# Fitting a minibinder to a PadR-like regulator

A surface that mixes exposed aromatic rings, bare backbone and flexible charged side chains poses a chemical problem: a binder must cover the rings without burying polar groups that have no partner. This site, on a PadR-like family transcriptional regulator from Kineococcus radiotolerans, presented all three.

Target sequence: MDGVRSGEWQRGVLATCALAVLADGETHGYAIAQRLQAAGIGAVRGGALYPVLNKLEQDGLLTSTWQEGTAGPGRKVFRLTASGRERTQQVRDGWPAFAAAVAGVLGVRLETPVTVDEGER

Starting binder, 68 residues: SEEEVESKLQEAKEWLEDIAKFMKSSGKYSKKEIVRILYSNAYNIAEFDKLDVEDVFQLVEKIIEAVL

In silico complex, binder last:
């Protein structure tokens, strides 16, 4: 649990990661945060994620709706717009080169993980 | 387990407090809007983490008093 990684690095990639989670399916903010934490991005606070989701919605990359709850309050669910899906693909296409550039500046090597279990999601 | 439940309730509390503070400090949301978002988040957390929804709603009530 690297305090530098969980704060500074996370802020730099949170929007990108949120888009990628939503590309796999619509969901709510808490589920996004939990999925990012499980992937090793670090603990994601609501105060960090919600401003990012709001900005992405303001920019037209995602939208939200209220889904009716059967026994309680409705759920606010986020989903990508067509522009959000396009942006996500652009990020996916460009990320390997960007990651390699960052690794080069840091003087480190990126190692491709074995593709068996982790490649399946 | 009881330890896992307590840990998840603490995470829920922190999550809900963060959102409440963010929304209040932004100046863009009425109290009613913030309360609606808090209960929506509490409901989602309870479903996701398999918590007793009343326990998470109690966190919302305390946060409303403390933050809003």
């Amino acid at each position: 649990m690297d305090g530098v990684r969980s704060g500074e690095w996370q802020r730099g990639v949170l929007a990108t990661c949120a888009l990628a989670v939503l590309a796999d399916g619509e969901t709510h903010g808490y589920a996004i945060a939990q999925r990012l934490q499980a992937a090793g991005i670090g603990a994601v606070r609501g105060g960090a994620l919600y401003p990012v989701l709001n900005k992405l919605e303001q920019d037209g990359l995602l939208t939200s709706t209220w889904q009716e709850g059967t026994a309680g309050p409705g759920r606010k669910v986020f989903r990508l717009t067509a522009s959000g899906r396009e942006r996500t693909q652009q990020v996916r296409d460009g990320w390997p080169a960007f990651a390699a550039a960052v690794a080069g500046v840091l003087g480190v090597r990126l190692e491709t993980p074995v593709t068996v279990d982790e490649g399946e999601r | 387990s009881e330890e896992e439940v307590e840990s998840k309730l603490q995470e829920a509390k922190e999550w809900l407090e963060d959102i409440a503070k963010f929304m209040k400090s932004s100046g863009k949301y009425s109290k009613k809007e913030i309360v609606r978002i808090l209960y929506s988040n509490a409901y989602n957390i309870a479903e996701f983490d398999k918590l007793d929804v009343e326990d998470v709603f109690q966190l919302v009530e305390k946060i409303i008093e403390a933050v809003l």

The binder's first helix lay against target Tyr30, Arg45, Gly46 and Tyr50, while its second ran past target Trp66, Pro73 and Arg75 and also reached Tyr30. Every structure and outcome here was computed from models of the complex, and none was measured. Each step applied two changes to the incumbent, the best design so far, so explanations of either change's role are inferences.

## Step 1: Trp15 to Leu and Ile37 to Phe

The takeaway for this pair was that predicted binding deteriorated sharply. Binder Trp15 had spread across target Tyr30, Ala33, Arg45, Gly46 and Tyr50, and Ile37 had touched target Trp66. The variant could not be placed reliably, so its contacts were unknown. Leucine may have been too small, or phenylalanine too bulky.

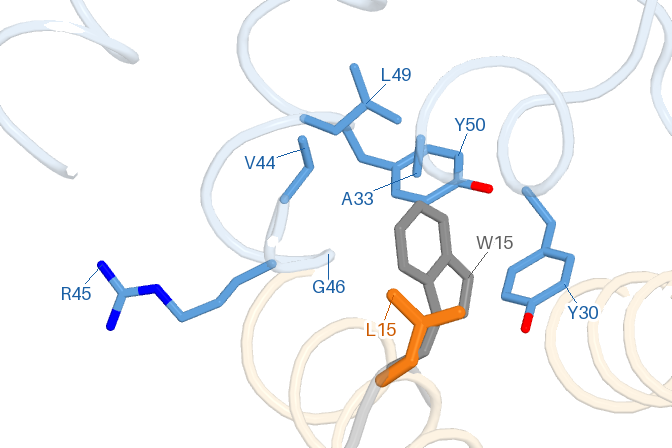
Trp15 to Leu is shown near target Tyr30, Arg45 and Tyr50, with the old side chain gray, the new one orange and target residues blue. Only one of the repeated predictions is pictured each time, with dashes for its possible hydrogen bonds; the text counts only contacts that most of the models share.

## Step 2: Ile19 to Glu and Glu47 to Gln

Relative to the incumbent, these changes made the modelled interaction much weaker. Binder Ile19 had rested on target Gly46 and Tyr50; glutamate hydrogen-bonded to Tyr50 but left Gly46. Neutral Gln47 lost the salt bridge to target Arg75. Placing a charge in a nonpolar contact probably cost more than the new bond repaid.

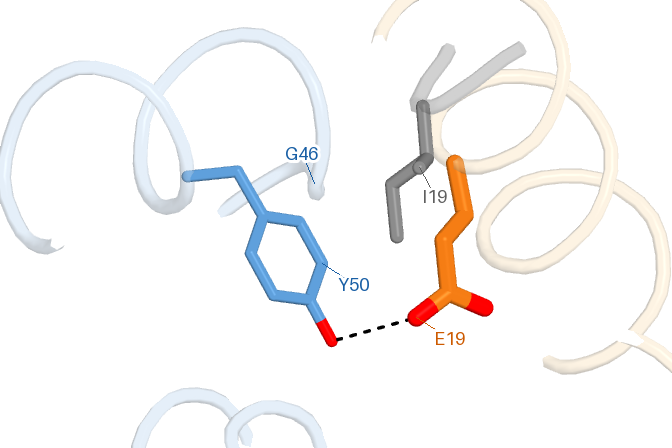
Ile19 to Glu is shown beside target Gly46 and Tyr50.

## Step 3: Asn41 to Val and Phe48 to Tyr

When these changes were applied, predicted binding stayed about flat, and neither was kept. Binder Val41 only grazed target Tyr50, to which asparagine had hydrogen-bonded. Tyr48 still covered target Tyr30, Ala31 and Gln34, though no longer His28. Both positions appeared to have some latitude.

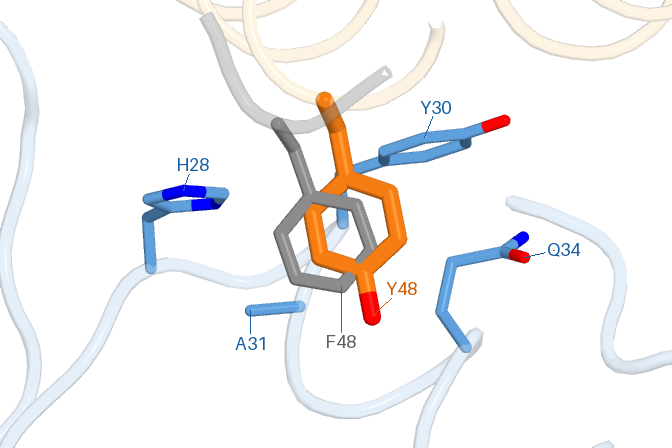
Phe48 to Tyr is shown with target His28, Tyr30, Ala31 and Gln34.

## Step 4: Trp15 to Phe and Phe22 to Tyr

The upshot here was that predicted binding improved, and both changes entered the incumbent. Binder Phe15 gave up target Gly29 and Tyr50 but still lay against Tyr30, Ala33, Arg45 and Gly46. Tyr22 preserved the ring's packing on target Tyr50 and Pro51, and its hydroxyl reached Asn54. Adding a hydrogen bond while retaining that packing plausibly helped.

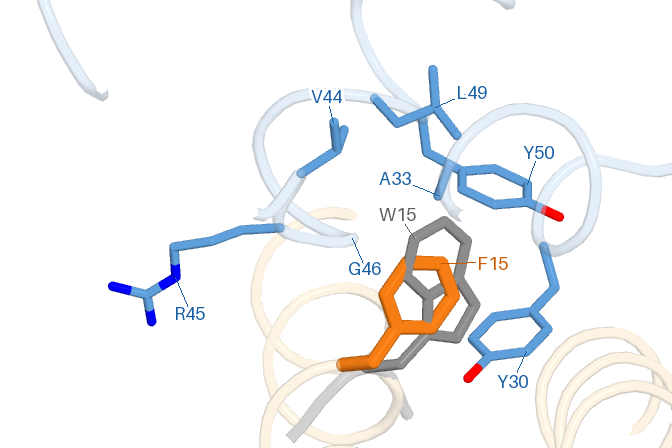
Trp15 to Phe is shown among target Tyr30, Ala33, Arg45, Gly46 and Tyr50.

## Step 5: Asp18 to Glu and Glu47 to Asp

Against the new incumbent, this pair left the computed interaction neither stronger nor weaker, and it was set aside. Binder Glu18 kept the salt bridge to target Arg45 and added hydrogen bonds to the backbone of Gly46 and Gly47. The shorter Asp47 lost hold of target Arg75, so a gain and a loss may have cancelled.

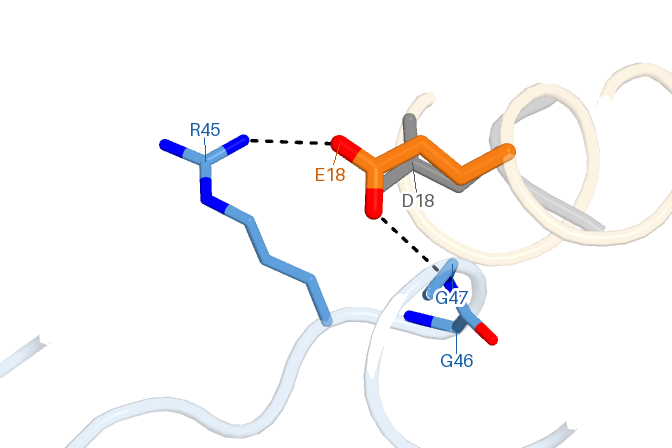
Asp18 to Glu is shown beside target Arg45, Gly46 and Gly47.

## Step 6: Phe15 to Ile and Asp49 to Gly

With these changes, expected binding went down steeply, and no dependable pose emerged. The binder had surrendered both its ring at 15 and the hydrogen bond from Asp49 to target Tyr30. Glycine may also have loosened the second helix. As in step 1, an aliphatic residue at 15 accompanied an uncertain placement.

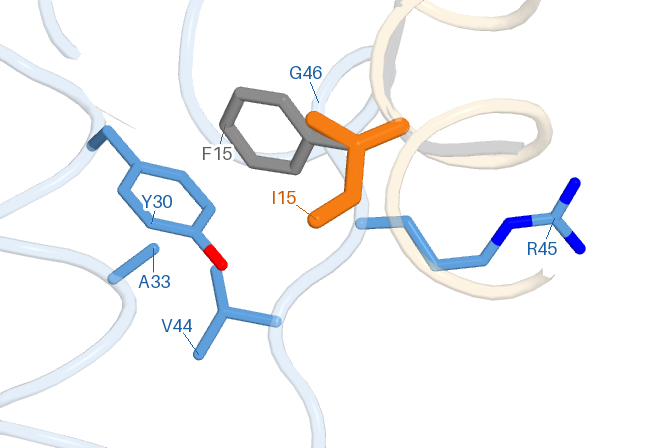
Phe15 to Ile is shown near target Tyr30, Ala33 and Arg45, with the variant laid onto the earlier design's pose.

## Step 7: Phe15 to Glu and Arg36 to Lys

The result for this pair was a large deterioration in predicted binding. Binder Glu15 hydrogen-bonded to the backbone of target Gly46 but lost the ring's packing. Lys36 stayed on target Trp66 without the salt bridge that arginine had made to Glu68. Keeping a positive charge had not been enough to keep that pairing.

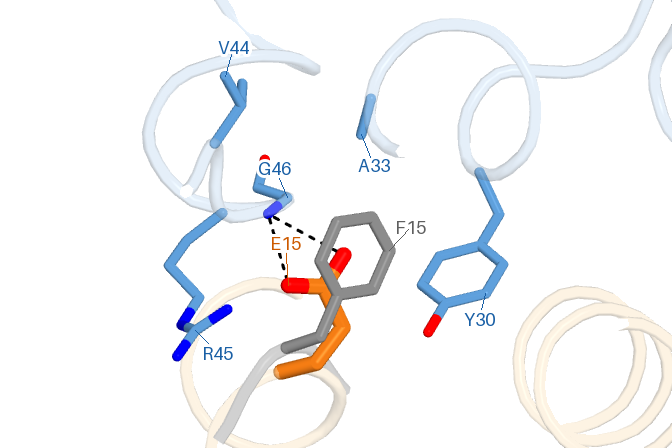
Phe15 to Glu is shown with target Tyr30, Ala33, Arg45 and Gly46.

## Step 8: Ser40 to Glu and Glu47 to Asp

Compared with the incumbent, these changes made the modelled interaction far weaker. Binder Glu40 still touched target Trp66 but lost serine's hydrogen bond to the Gly74 backbone, and binder Ile19 and Tyr22 slipped off target Tyr50. Asp47 held target Arg75 this time and had been tolerated in step 5, so suspicion fell on position 40.

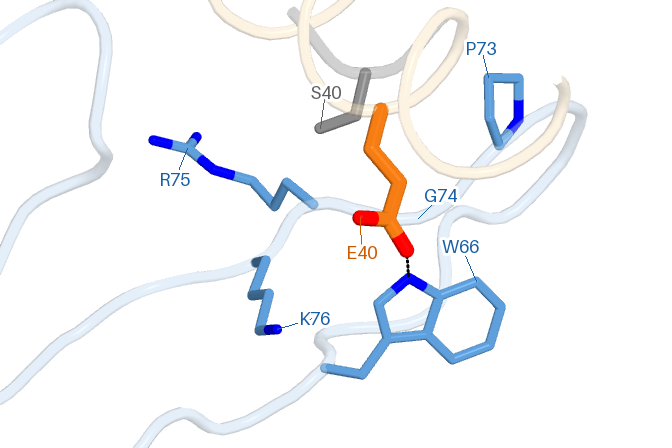
Ser40 to Glu is shown near target Trp66, Gly74 and Lys76.

## Step 9: Arg36 to Asn and Glu47 to Asp

Once this pair was applied, predicted binding went down. Binder Asp47 again paired with target Arg75, but Asn36 scarcely reached target Trp66 and lost the bridge to Glu68. Arginine probably suited this spot because its long chain could lie on the ring while its charged tip met the acid.

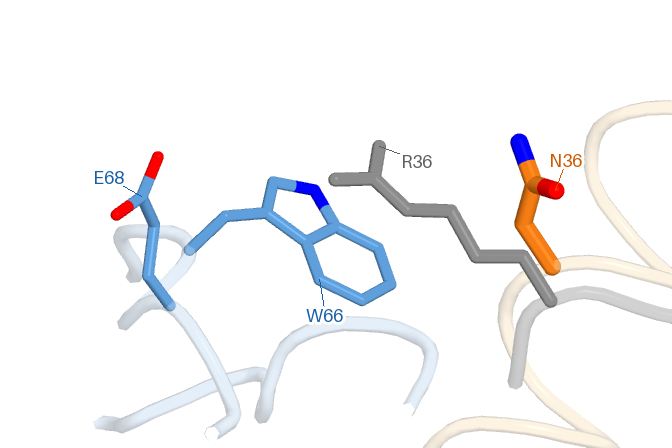
Arg36 to Asn is shown with target Trp66 and Glu68.

## Step 10: Tyr29 to Leu and Ser40 to Gln

The takeaway was that computed binding deteriorated badly. Leucine in the binder's loop could not replace the hydrogen bond from Tyr29 to target Asn54. Gln40 lost the bond to the target's Gly74 backbone, and binder Arg36 and Ile37 came off Trp66. A longer residue at 40, even uncharged, may have wedged the surfaces apart.

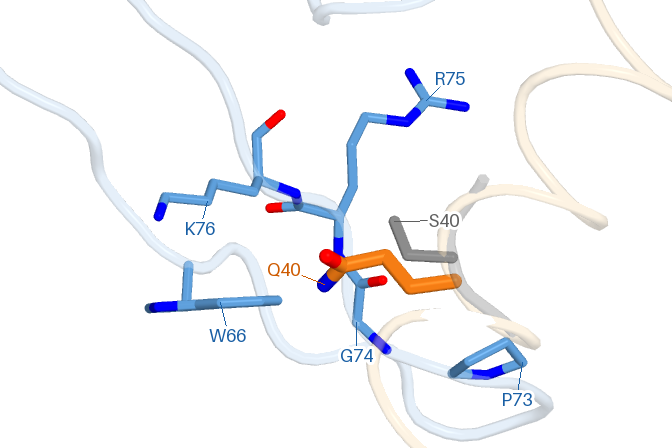
Ser40 to Gln is shown beside target Trp66, Gly74 and Lys76.

## Step 11: Ile19 to Lys and Ile37 to Glu

Relative to the incumbent, these changes greatly weakened the predicted interaction. The binder adopted a different pose, abandoning the isoleucines' packing on target Gly46, Tyr50 and Trp66. Binder Glu37 formed a salt bridge with target Lys76, while Lys19 hydrogen-bonded to target Asn54 but sat near the like charge of Lys76. The new polar contacts apparently could not replace nonpolar ones.

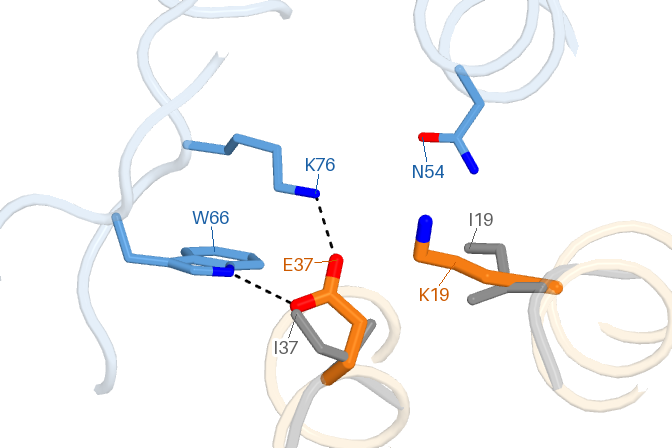
Ile19 to Lys and Ile37 to Glu are shown with target Asn54, Trp66 and Lys76, with the old binder laid onto the new pose.

## Step 12: Tyr22 to Asn and Phe57 to Val

With this pair in place, expected binding fell. Binder Asn22 touched only target Gly47, forfeiting Tyr50, Pro51 and the bond to Asn54. Val57 no longer reached target Pro73. The ring at 22 had made the more extensive contact and was probably the greater loss.

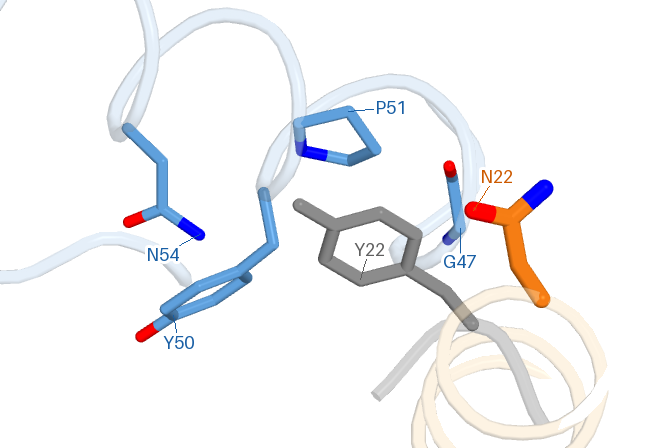
Tyr22 to Asn is shown near target Gly47, Tyr50, Pro51 and Asn54.

## Step 13: Asn44 to Asp and Phe57 to Tyr

The upshot was that predicted binding improved, and both changes were carried forward. Binder Asp44 remained against target His28 and Arg75, turning a hydrogen bond with Arg75 into a salt bridge. Tyr57 lost steady contact with target Pro73. The likelier source of the gain was therefore aspartate, which added a complementary charge with almost no change of shape.

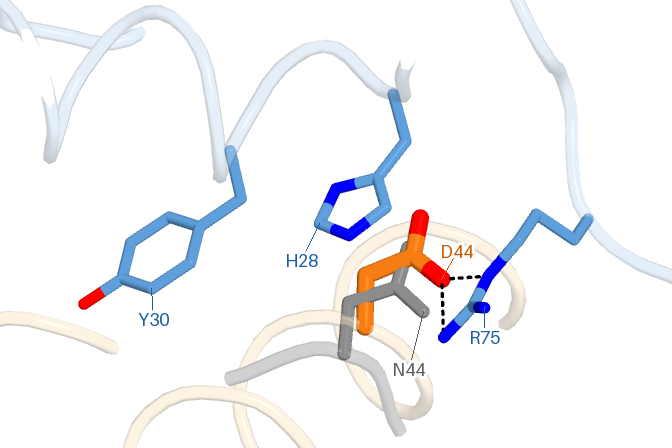
Asn44 to Asp is shown with target His28, Tyr30 and Arg75.

## Step 14: Asp18 to Glu and Phe48 to Ile

Against the updated incumbent, this pair made the modelled interaction stronger, and both changes were kept. Binder Glu18 again bridged to target Arg45 and bonded to the Gly46 and Gly47 backbone, this time with Glu47 intact. Ile48 retained target Tyr30 and Ala31 but released Gln34, and binder Asp44 gained a hydrogen bond to target His28. Either change could have contributed.

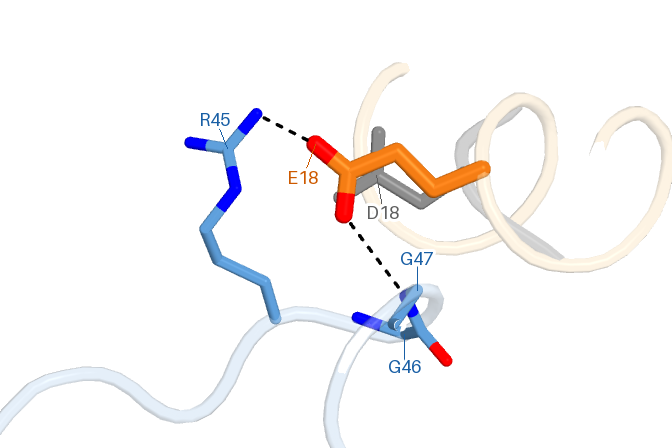
Asp18 to Glu is shown against target Arg45, Gly46 and Gly47.

## Step 15: Asp44 to Arg and Ile45 to Leu

When these changes were made, predicted binding dropped steeply. Binder Arg44 put a positive charge beside target Arg75, and the salt bridges from both positions 44 and 47 disappeared. Leu45 rested on target Tyr30 as isoleucine had, leaving charge repulsion the more likely cause.

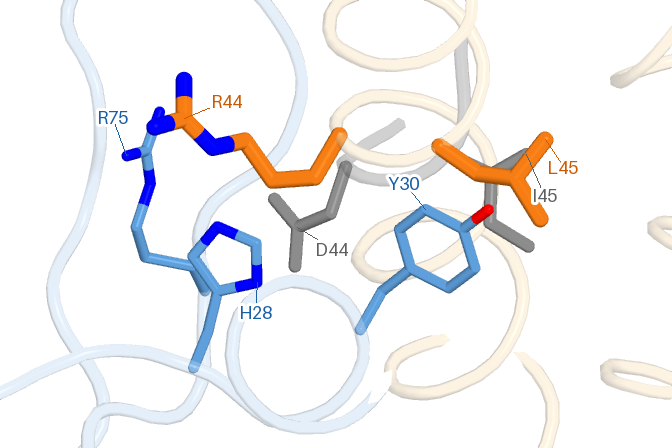
Asp44 to Arg and Ile45 to Leu are shown with target His28, Tyr30 and Arg75.

## Step 16: Ile19 to Leu and Tyr22 to Ile

The result was a marked deterioration in computed binding. Binder Leu19 kept target Gly46 and Tyr50, whereas Ile22 touched Gly47 and Pro51 but lost Tyr50 and Asn54. Binder Glu18 also lost its backbone hydrogen bonds. Together with step 12, this suggested that position 22 needed a ring's reach as well as nonpolar character.

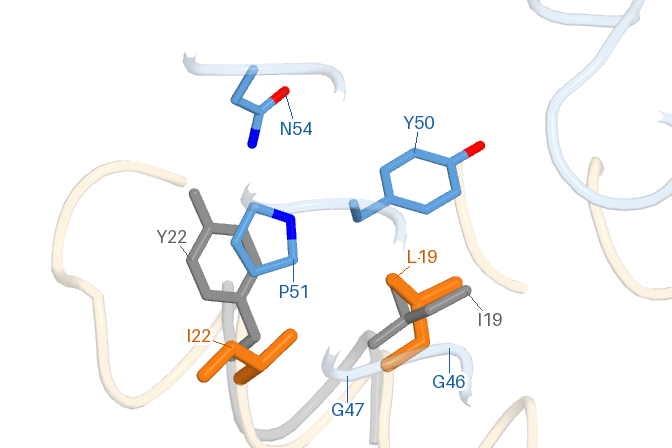
Tyr22 to Ile and Ile19 to Leu are shown near target Gly46, Tyr50, Pro51 and Asn54.

## Step 17: Glu18 to Trp and Tyr29 to Asp

Compared with the incumbent, this pair made the predicted interaction much weaker. Binder Trp18 leaned on target Arg45 but reproduced neither the salt bridge nor the backbone hydrogen bonds. Asp29, though polar, was apparently too short to reach target Asn54.

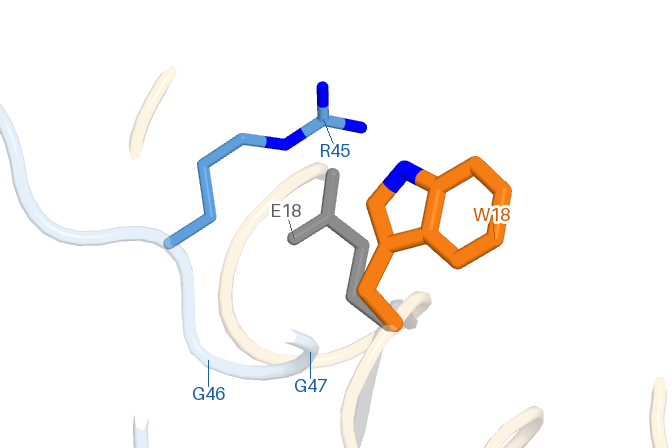
Glu18 to Trp is shown beside target Arg45, Gly46 and Gly47.

## Step 18: Arg36 to Leu and Ile45 to Arg

With these changes applied, expected binding went down sharply. Binder Leu36 covered target Trp66 but could not pair with Glu68. The binder's new Arg45 touched and hydrogen-bonded to target Tyr30, yet binder Tyr39 and Ser40 lost their packing on target Pro73 and Trp66. The second helix may have sat less snugly.

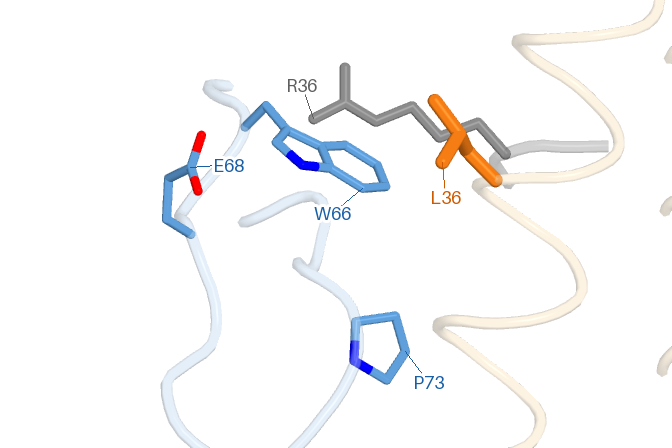
Arg36 to Leu is shown with target Trp66, Glu68 and Pro73.

## Step 19: Arg36 to Trp and Ser40 to Thr

The takeaway for this pair was that predicted binding deteriorated greatly. Binder Trp36 lay against target Trp66 and Lys76 but lost the Glu68 bridge. Thr40 touched target Gly74 and Arg75 without serine's hydrogen bond, and both it and binder Ile37 left Trp66. Even an added methyl group may have crowded this spot, though the tryptophan could equally have been responsible.

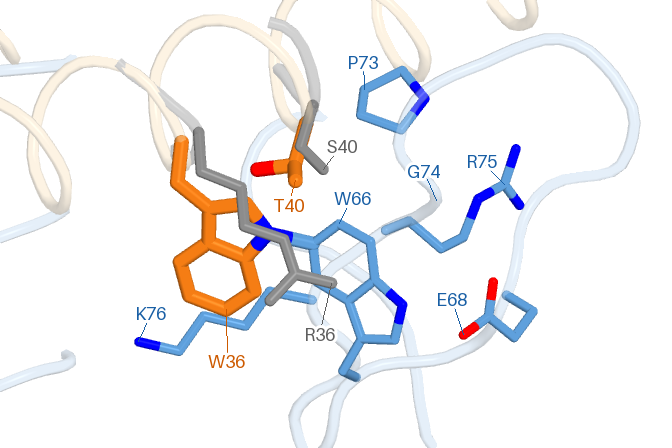
Ser40 to Thr and Arg36 to Trp are shown near target Trp66, Glu68, Gly74 and Arg75.

## The resulting design

The best design came from step 14 and carried Phe15, Glu18, Tyr22, Asp44, Ile48 and Tyr57. Its interface was modelled with confidence, and its predicted binding was far better than that of the starting binder.

Final sequence: SEEEVESKLQEAKEFLEEIAKYMKSSGKYSKKEIVRILYSNAYDIAEIDKLDVEDVYQLVEKIIEAVL

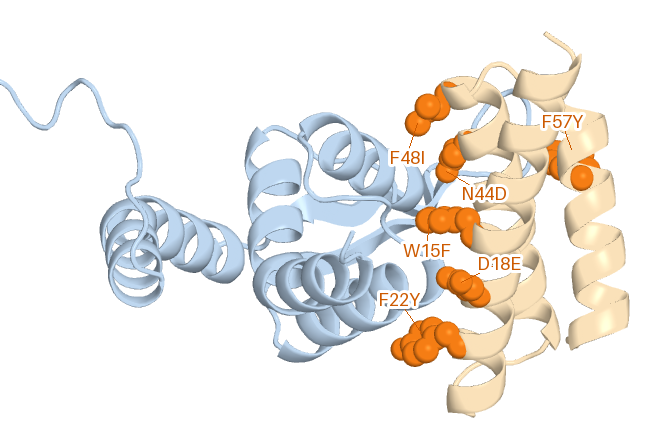
The whole final complex is shown with the target pale blue, the binder pale orange and the side chains that differ from the start as orange spheres.

## What this target wanted from a binder

On the binder's first helix, the predictions favored an aromatic ring at 15 against target Tyr30 and Ala33, isoleucine at 19 against Tyr50, and tyrosine at 22 to cover Tyr50 and Pro51 while bonding to Asn54. They also favored an acid at 18, where glutamate reached both target Arg45 and the neighboring backbone, and the loop's Tyr29 as another partner for Asn54.

On the second helix, they favored Arg36 spanning target Trp66 and Glu68, Ile37 on Trp66, a small serine at 40 for the Gly74 backbone, and acids at 44 and 47 facing Arg75. Binder Ile45, Ile48 and Asp49 surrounded target Tyr30, with some freedom at 48.

The predictions disfavored removing the ring at 15 or 22, charging the nonpolar positions 19 and 37, replacing Arg36, enlarging Ser40, or setting a positive charge beside target Arg75. Because changes came in pairs, these preferences were inferences, but the favored designs consistently added polar contacts while preserving the main nonpolar packing.